Side-chain swaps in a minibinder against a DUF3081 protein

The target is a DUF3081 domain-containing protein from Gammaproteobacteria.

Target sequence: MIDVVNIKTALNAFHVIREKGEKTSTGYVYKGITADTDFDGYTIYLKADYVTLTIYFHNKFDVDYANMKELTMFLEKLLSITKS

Starting binder sequence: QRLANFRADIELPPRDALRVARRVSEFARSRGAAIRQRLSGSADDDGDGDAIVTARFRLVMSALDLHTLELDLEDDILAGLDASFDIRRERAAR

Predicted starting complex, target first:
């Protein structure tokens, strides 16, 4: 069971999505997760339909989510992606 | 009962933050209350400090329901933690 928001897992997933994903106008998309950055590259976004994880410098993050089911599924997907 | 918009923030260790988020979400669902949620945190990568997560809840519920939720959590999950909610009433219609 997922019991924390794991930033190392999220960063690893980000790299996999950029490596294996399809480039679009909004970033790279892989297995339903969009990986994007802001203009200067300091802010990293990982987005699904109902969850946005934002990662800042110094390992700070925000996650906005519609409900706990969506958050849990999102975090499980990120972990799954890191194992691909 | 009259509904209001509340913001309730609490700083917790990462595992406790998810536990509280689950309990707040369940309480809101059981009362039919609208809820929006955000977790914000930082990982401590120097190895000797604890990561802290701020859980923010925006809730549309009565003050009585909010006080009930707060007391239930303080008697249960938050017992033994040095943590408490910072609660503010917000204006409607944003």
């Amino acid at each position: 069971m997922i019991d924390v928001v794991n930033i190392k897992t999220a960063l690893n997933a980000f790299h996999v999505i950029r490596e294996k994903g399809e480039k679009t106008s909004t970033g790279y998309v892989y297995k339903g997760i969009t990986a994007d950055t802001d203009f200067d590259g300091y802010t990293i976004y990982l987005k699904a339909d109902y969850v946005t994880l934002t990662i800042y410098f110094h390992n700070k993050f925000d996650v906005d989510y519609a409900n706990m089911k969506e958050l849990t599924m999102f975090l499980e997907k990120l972990l799954s992606i890191t194992k691909s | 009962q009259r509904l209001a918009n509340f913001r309730a923030d609490i700083e917790l260790p990462p595992r406790d933050a998810l536990r509280v988020a689950r309990r707040v979400s369940e309480f809101a669902r059981s009362r039919g209350a609208a809820i929006r949620q955000r977790l914000s945190g930082s990982a401590d990568d120097d190895g000797d400090g604890d990561a802290i997560v701020t859980a923010r809840f925006r809730l549309v519920m009565s003050a009585l329901d909010l006080h009930t939720l707060e007391l239930d959590l303080e008697d249960d999950i938050l017992a033994g933690l040095d943590a408490s909610f910072d609660i503010r009433r917000e204006r409607a219609a944003r």

All structures here are predicted, and every change in binding is computed from them rather than measured.

The first mutant swaps Leu39 to His in the binder's second strand. The leucine lies against target Val63 and Tyr65 and shares a backbone hydrogen bond with Val63. The mutant is predicted to bind far worse. It cannot be placed reliably on the target, probably because a polar ring suits this hydrophobic patch poorly.

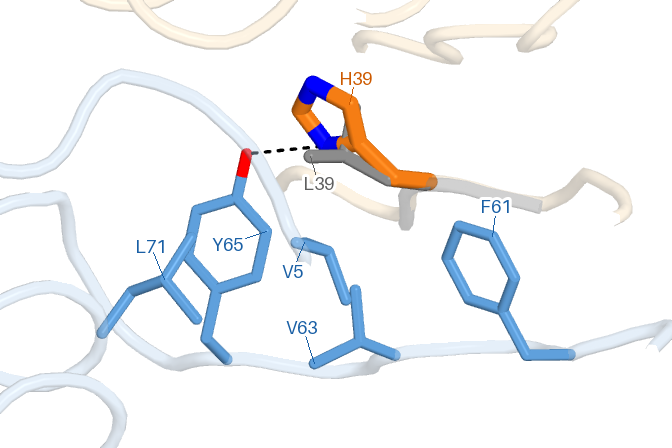
Leu39 to His, with the old side chain gray, the new one orange, and target residues including Phe61, Val63 and Tyr65 blue. The close-ups each come from a single predicted structure, whose polar contacts are dashed; some don't hold up in repeat predictions, and the text doesn't count them.

Next, Arg15 to Met in the binder's first helix is paired with Arg38 to Glu in its second strand. Arg15 forms a salt bridge with target Asp3, and Arg38 with target Asp62 and Asp64. Predicted binding is far worse, and no dependable complex emerges. Neither replacement can keep those bridges, and the glutamate may repel the aspartates.

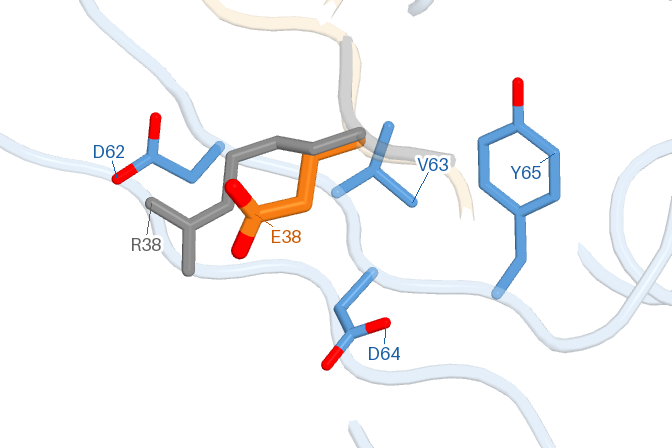
Arg38 to Glu beside target Asp62 and Asp64.

Ala21 to Tyr enlarges a first-helix residue that only grazes target Tyr65 and Met68. This mutant is predicted to bind far worse. Its placement is uncertain, but a likely cause is too little room for an aromatic ring.

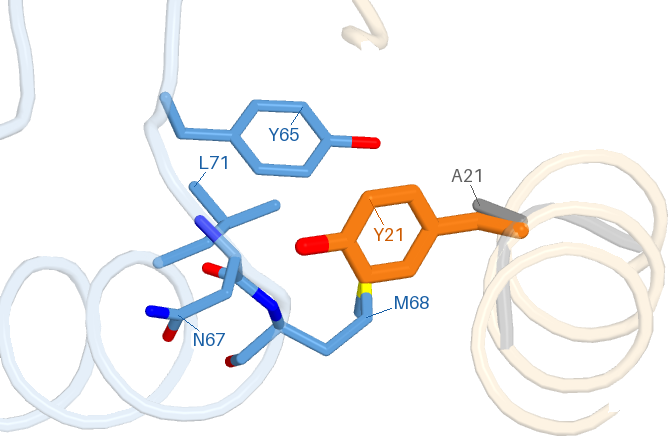
Ala21 to Tyr, laid onto the earlier design's pose, near target Tyr65 and Met68.

Arg15 to Met is then made alone, replacing the side chain that pairs with target Asp3. It is predicted to bind worse, with no clear bound arrangement. The lost charge may be responsible, and the larger drop in the double mutant suggests that Glu38 does harm of its own.

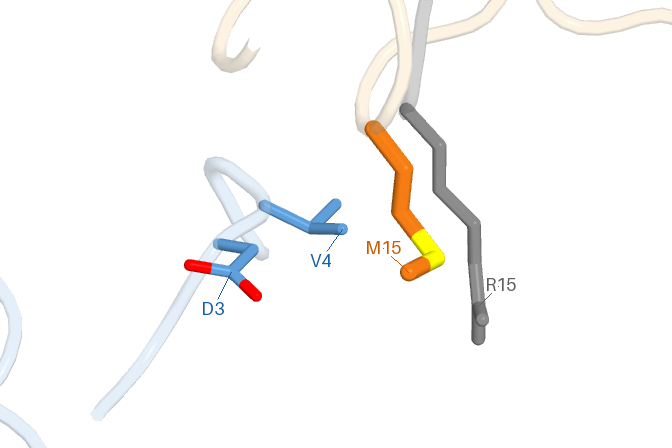
Arg15 to Met beside target Asp3 and Val4.

Gln37 to Val in the second strand comes with Asp45 to Asn in the following loop. Gln37 rests on target Tyr65 and hydrogen bonds to it, while Asp45 just brushes target Asn59. Predicted binding is about the same, so the starting design stays. Val37 keeps touching Tyr65 and makes a backbone hydrogen bond with it, Asn45 has no lasting partner, and binder Arg15 loses its salt bridge. Gains and losses may cancel.

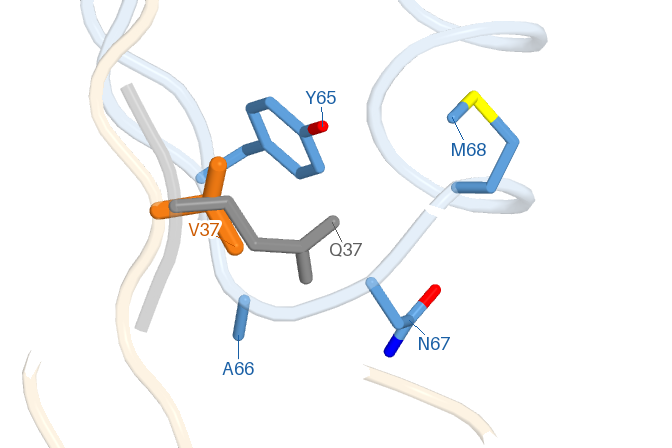
Gln37 to Val near target Tyr65, Ala66 and Met68.

Gly41 to Trp puts a large side chain where the binder's second strand pairs its backbone with target Phe61. The mutant is predicted to bind far worse and has no trustworthy docked structure. The indole probably keeps the two strands from approaching closely.

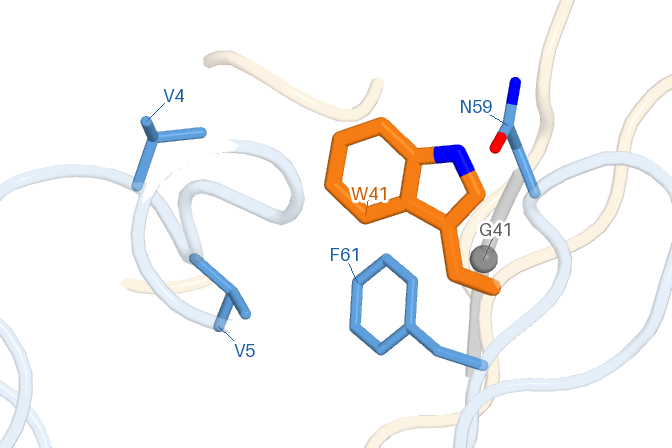
Gly41 to Trp among target Val4, Val5, Asn59 and Phe61.

Gln37 to Gly removes the side chain that leans on and hydrogen bonds to target Tyr65. This mutant is predicted to bind far better and becomes the best design so far. Gly37 forms a backbone hydrogen bond with Tyr65. Binder Arg36 gains a salt bridge with target Asp64, and binder Ser40 and Val53 meet target Asp62 and Phe61, respectively. Valine makes the same backbone bond without a net gain in its double mutant, so the likely advantage is that glycine's small size or flexibility lets the whole strand settle. Binder Arg15 again loses its bridge to target Asp3, which thus seems dispensable in this arrangement.

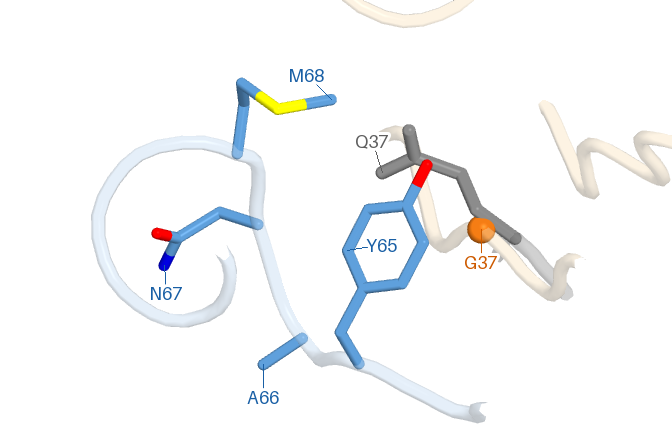
Gln37 to Gly near target Tyr65, Ala66 and Met68.

With Gly37 carried forward, Ser42 to Glu changes a second-strand residue in only faint contact with target Asn59, Lys60 and Phe61. Predicted binding is better, and the swap is kept. Glu42 lies against Lys60. Its longer reach and opposite charge plausibly help, although no salt bridge is seen.

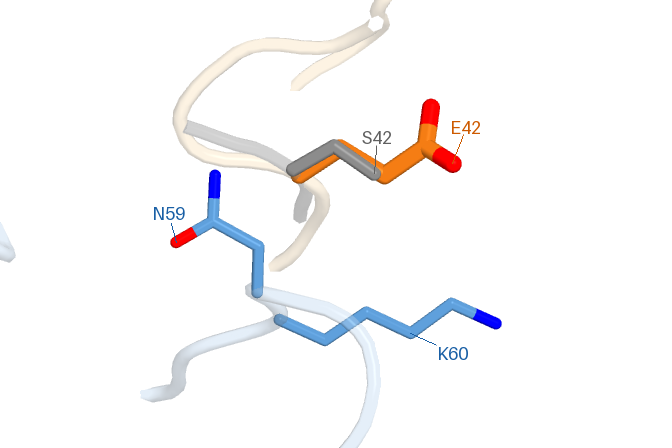
Ser42 to Glu beside target Asn59 and Lys60.

Leu39 to Ile reshapes a side chain that now sits on target Phe61 and Val63. The mutant is predicted to bind far worse than the best design so far. Isoleucine keeps those contacts and the backbone bond, and adds target Tyr65, but binder Arg22 loses its hold on target Met1 and Ile2. Branching nearer the backbone may shift how the binder sits, at the helix's expense.

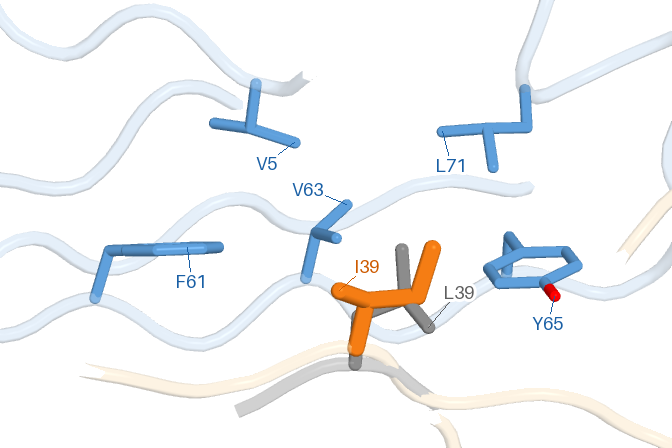
Leu39 to Ile among target Phe61, Val63 and Tyr65.

Gly37 to Gln restores the original residue where glycine offers only a backbone bond to target Tyr65. Binding is predicted to be far worse. Glutamine regains its contacts with Tyr65, while binder Ser40 comes away from target Asp62. Several other contacts appear, which suggests that the seating of the strand matters more than added contact.

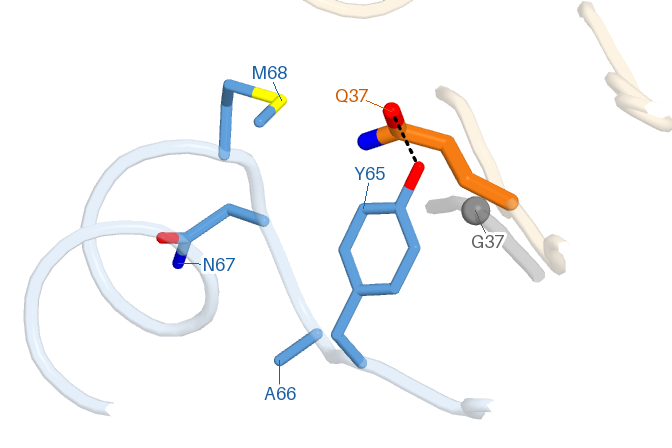
Gly37 to Gln near target Tyr65, Ala66 and Met68.

Ala51 to Leu alters a binder loop residue that has no consistent contact with the target. It is predicted to bind worse. The leucine finds no partner either, so the contacts do not explain the result.

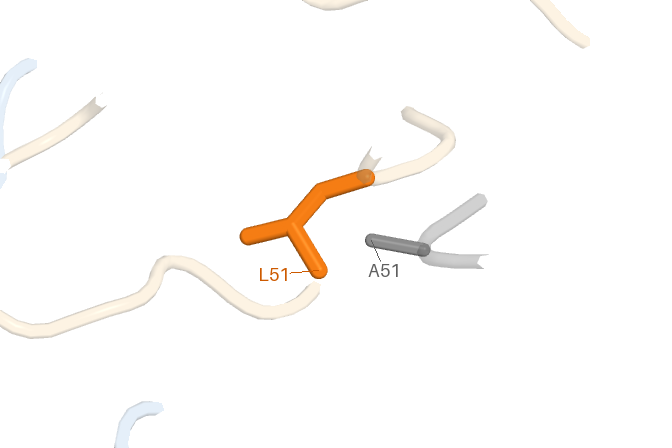
Ala51 to Leu, with no target residue close enough to draw.

Leu18 to His replaces a first-helix residue nestled against target Ile2, Asp3, Val4 and Leu75. Predicted binding is far worse. Histidine touches target Asp3 and Met68 and hydrogen bonds to Thr72, but gives up the leucine's hydrophobic partners. Binder Arg22 also loses target Met1, Ile2 and Met68. The new polar bond apparently cannot repay the lost packing.

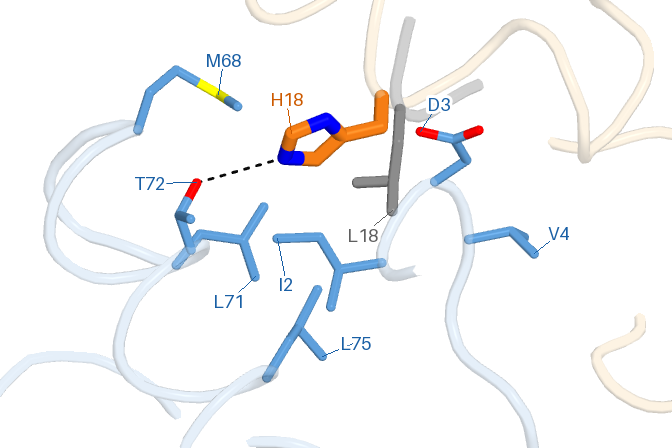
Leu18 to His among target Ile2, Val4, Thr72 and Leu75.

Pro14 to Ala in the first helix is combined with Ile52 to Pro in the third strand. Pro14 only skims target Val4, and Ile52 makes no sustained target contact. The pair is predicted to bind better, and both swaps join the best design so far. Neither new residue touches the target much, but binder Ala21 and Ser25 now meet target Met68 in place of Arg22, and binder Ala43 settles against target Asn59. An indirect adjustment of the binder's shape seems likely, and neither swap can be credited alone.

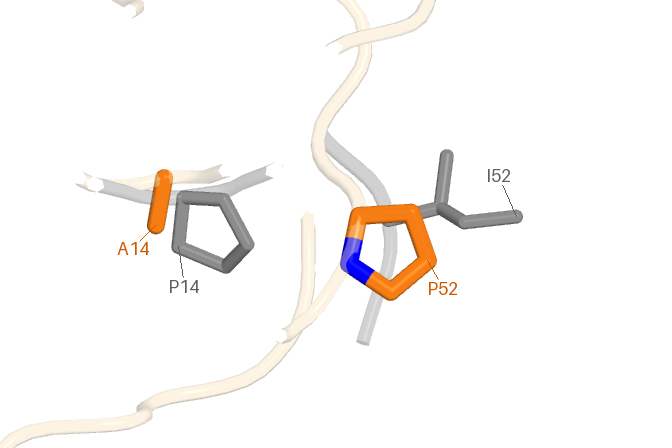
Pro14 to Ala and Ile52 to Pro, with no target residue near enough to show.

Arg38 to Tyr is made together with Ala43 to Ser. Arg38 forms a salt bridge with target Asp62, while loop residue Ala43 touches target Ile7 and pairs with the backbone of target Asn59. This mutant is predicted to bind worse. Tyr38 hydrogen bonds to Asp62 and touches target Asp64, Ser43 keeps the alanine's contacts, and binder Val53 leaves target Phe61. Losing the charge pair is a plausible cause, though the serine may contribute.

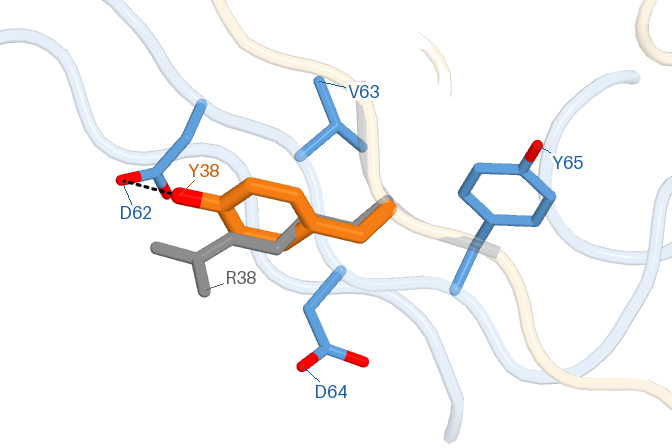
Arg38 to Tyr beside target Asp62 and Asp64.

Leu39 to Ala shortens the side chain that covers target Phe61 and Val63. The result is far worse predicted binding. The backbone bond to Val63 survives, but the packing disappears, and binder Arg22 releases target Met1 and Ile2. Taken with histidine and isoleucine, this suggests that the site needs leucine's size and shape as well as its hydrophobicity.

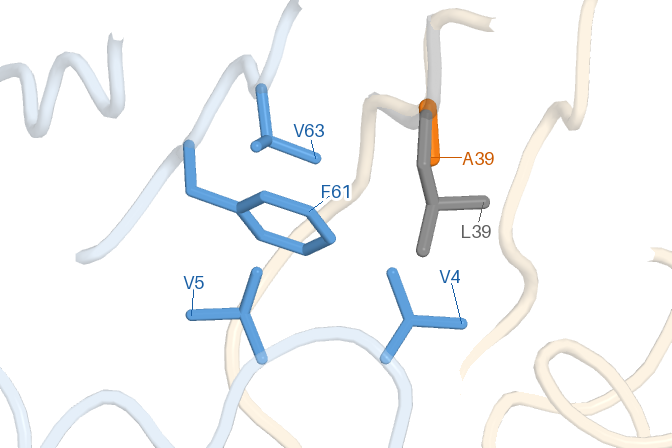
Leu39 to Ala near target Phe61 and Val63.

Asp45 to Thr changes a loop residue that by now lies against target Asn6, Ile7 and Lys8 and hydrogen bonds to the backbone of the latter two. It is predicted to bind worse. Threonine holds none of these contacts steadily. The aspartate probably caps the start of a target helix, where a carboxylate suits the exposed backbone NH groups better than a hydroxyl does.

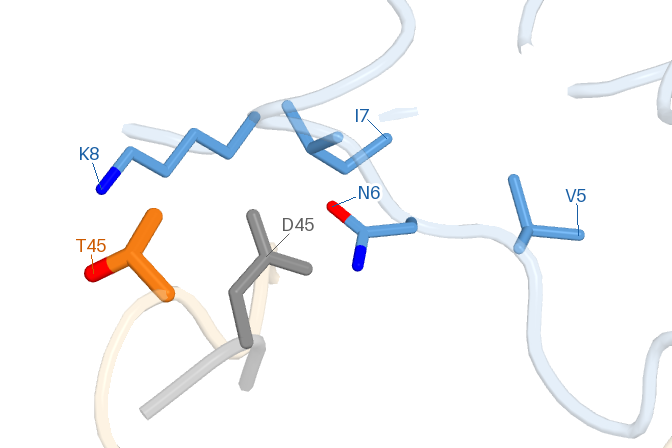
Asp45 to Thr beside target Asn6, Ile7 and Lys8.

The best design overall carries Pro14 to Ala, Gln37 to Gly, Ser42 to Glu and Ile52 to Pro. Its interface is modelled with confidence, and it is predicted to bind far better than the starting design.

Final binder sequence: QRLANFRADIELPARDALRVARRVSEFARSRGAAIRGRLSGEADDDGDGDAPVTARFRLVMSALDLHTLELDLEDDILAGLDASFDIRRERAAR

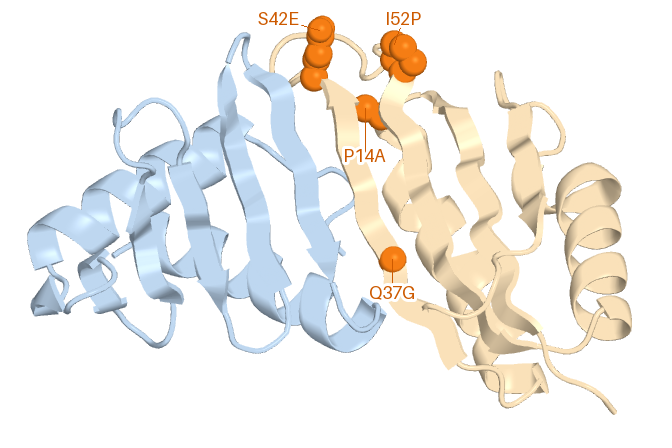
The final complex, with the target pale blue, the binder pale orange, and side chains that differ from the start as orange spheres.

The predictions favor a binder that pairs its backbone with the target's strand from Asn59 to Tyr65, through binder positions 37, 39, 41 and 43. They prefer glycine at 37 and 41, and leucine at 39 against target Phe61 and Val63. Along this strand they favor complementary charges, with binder Arg36, Arg38 and Glu42 facing target Asp64, Asp62 and Lys60, respectively.

Around the strand, the favored design has a hydrophobic Leu18 on target Ile2 and Val4, a small Ala21 beside target Met68, Arg22 bonded to the target's Ile2 backbone, and Asp45 at the backbone of target Ile7 and Lys8. Binder Ala14 and Pro52 are best kept as a pair. The predictions argue against bulky rings at 21 or 41, histidine at 18 or 39, a shorter or beta-branched side chain at 39, glutamine at 37 and leucine at 51. They also disfavor methionine at 15 in the starting design and, less certainly, giving up the positive charge at 38.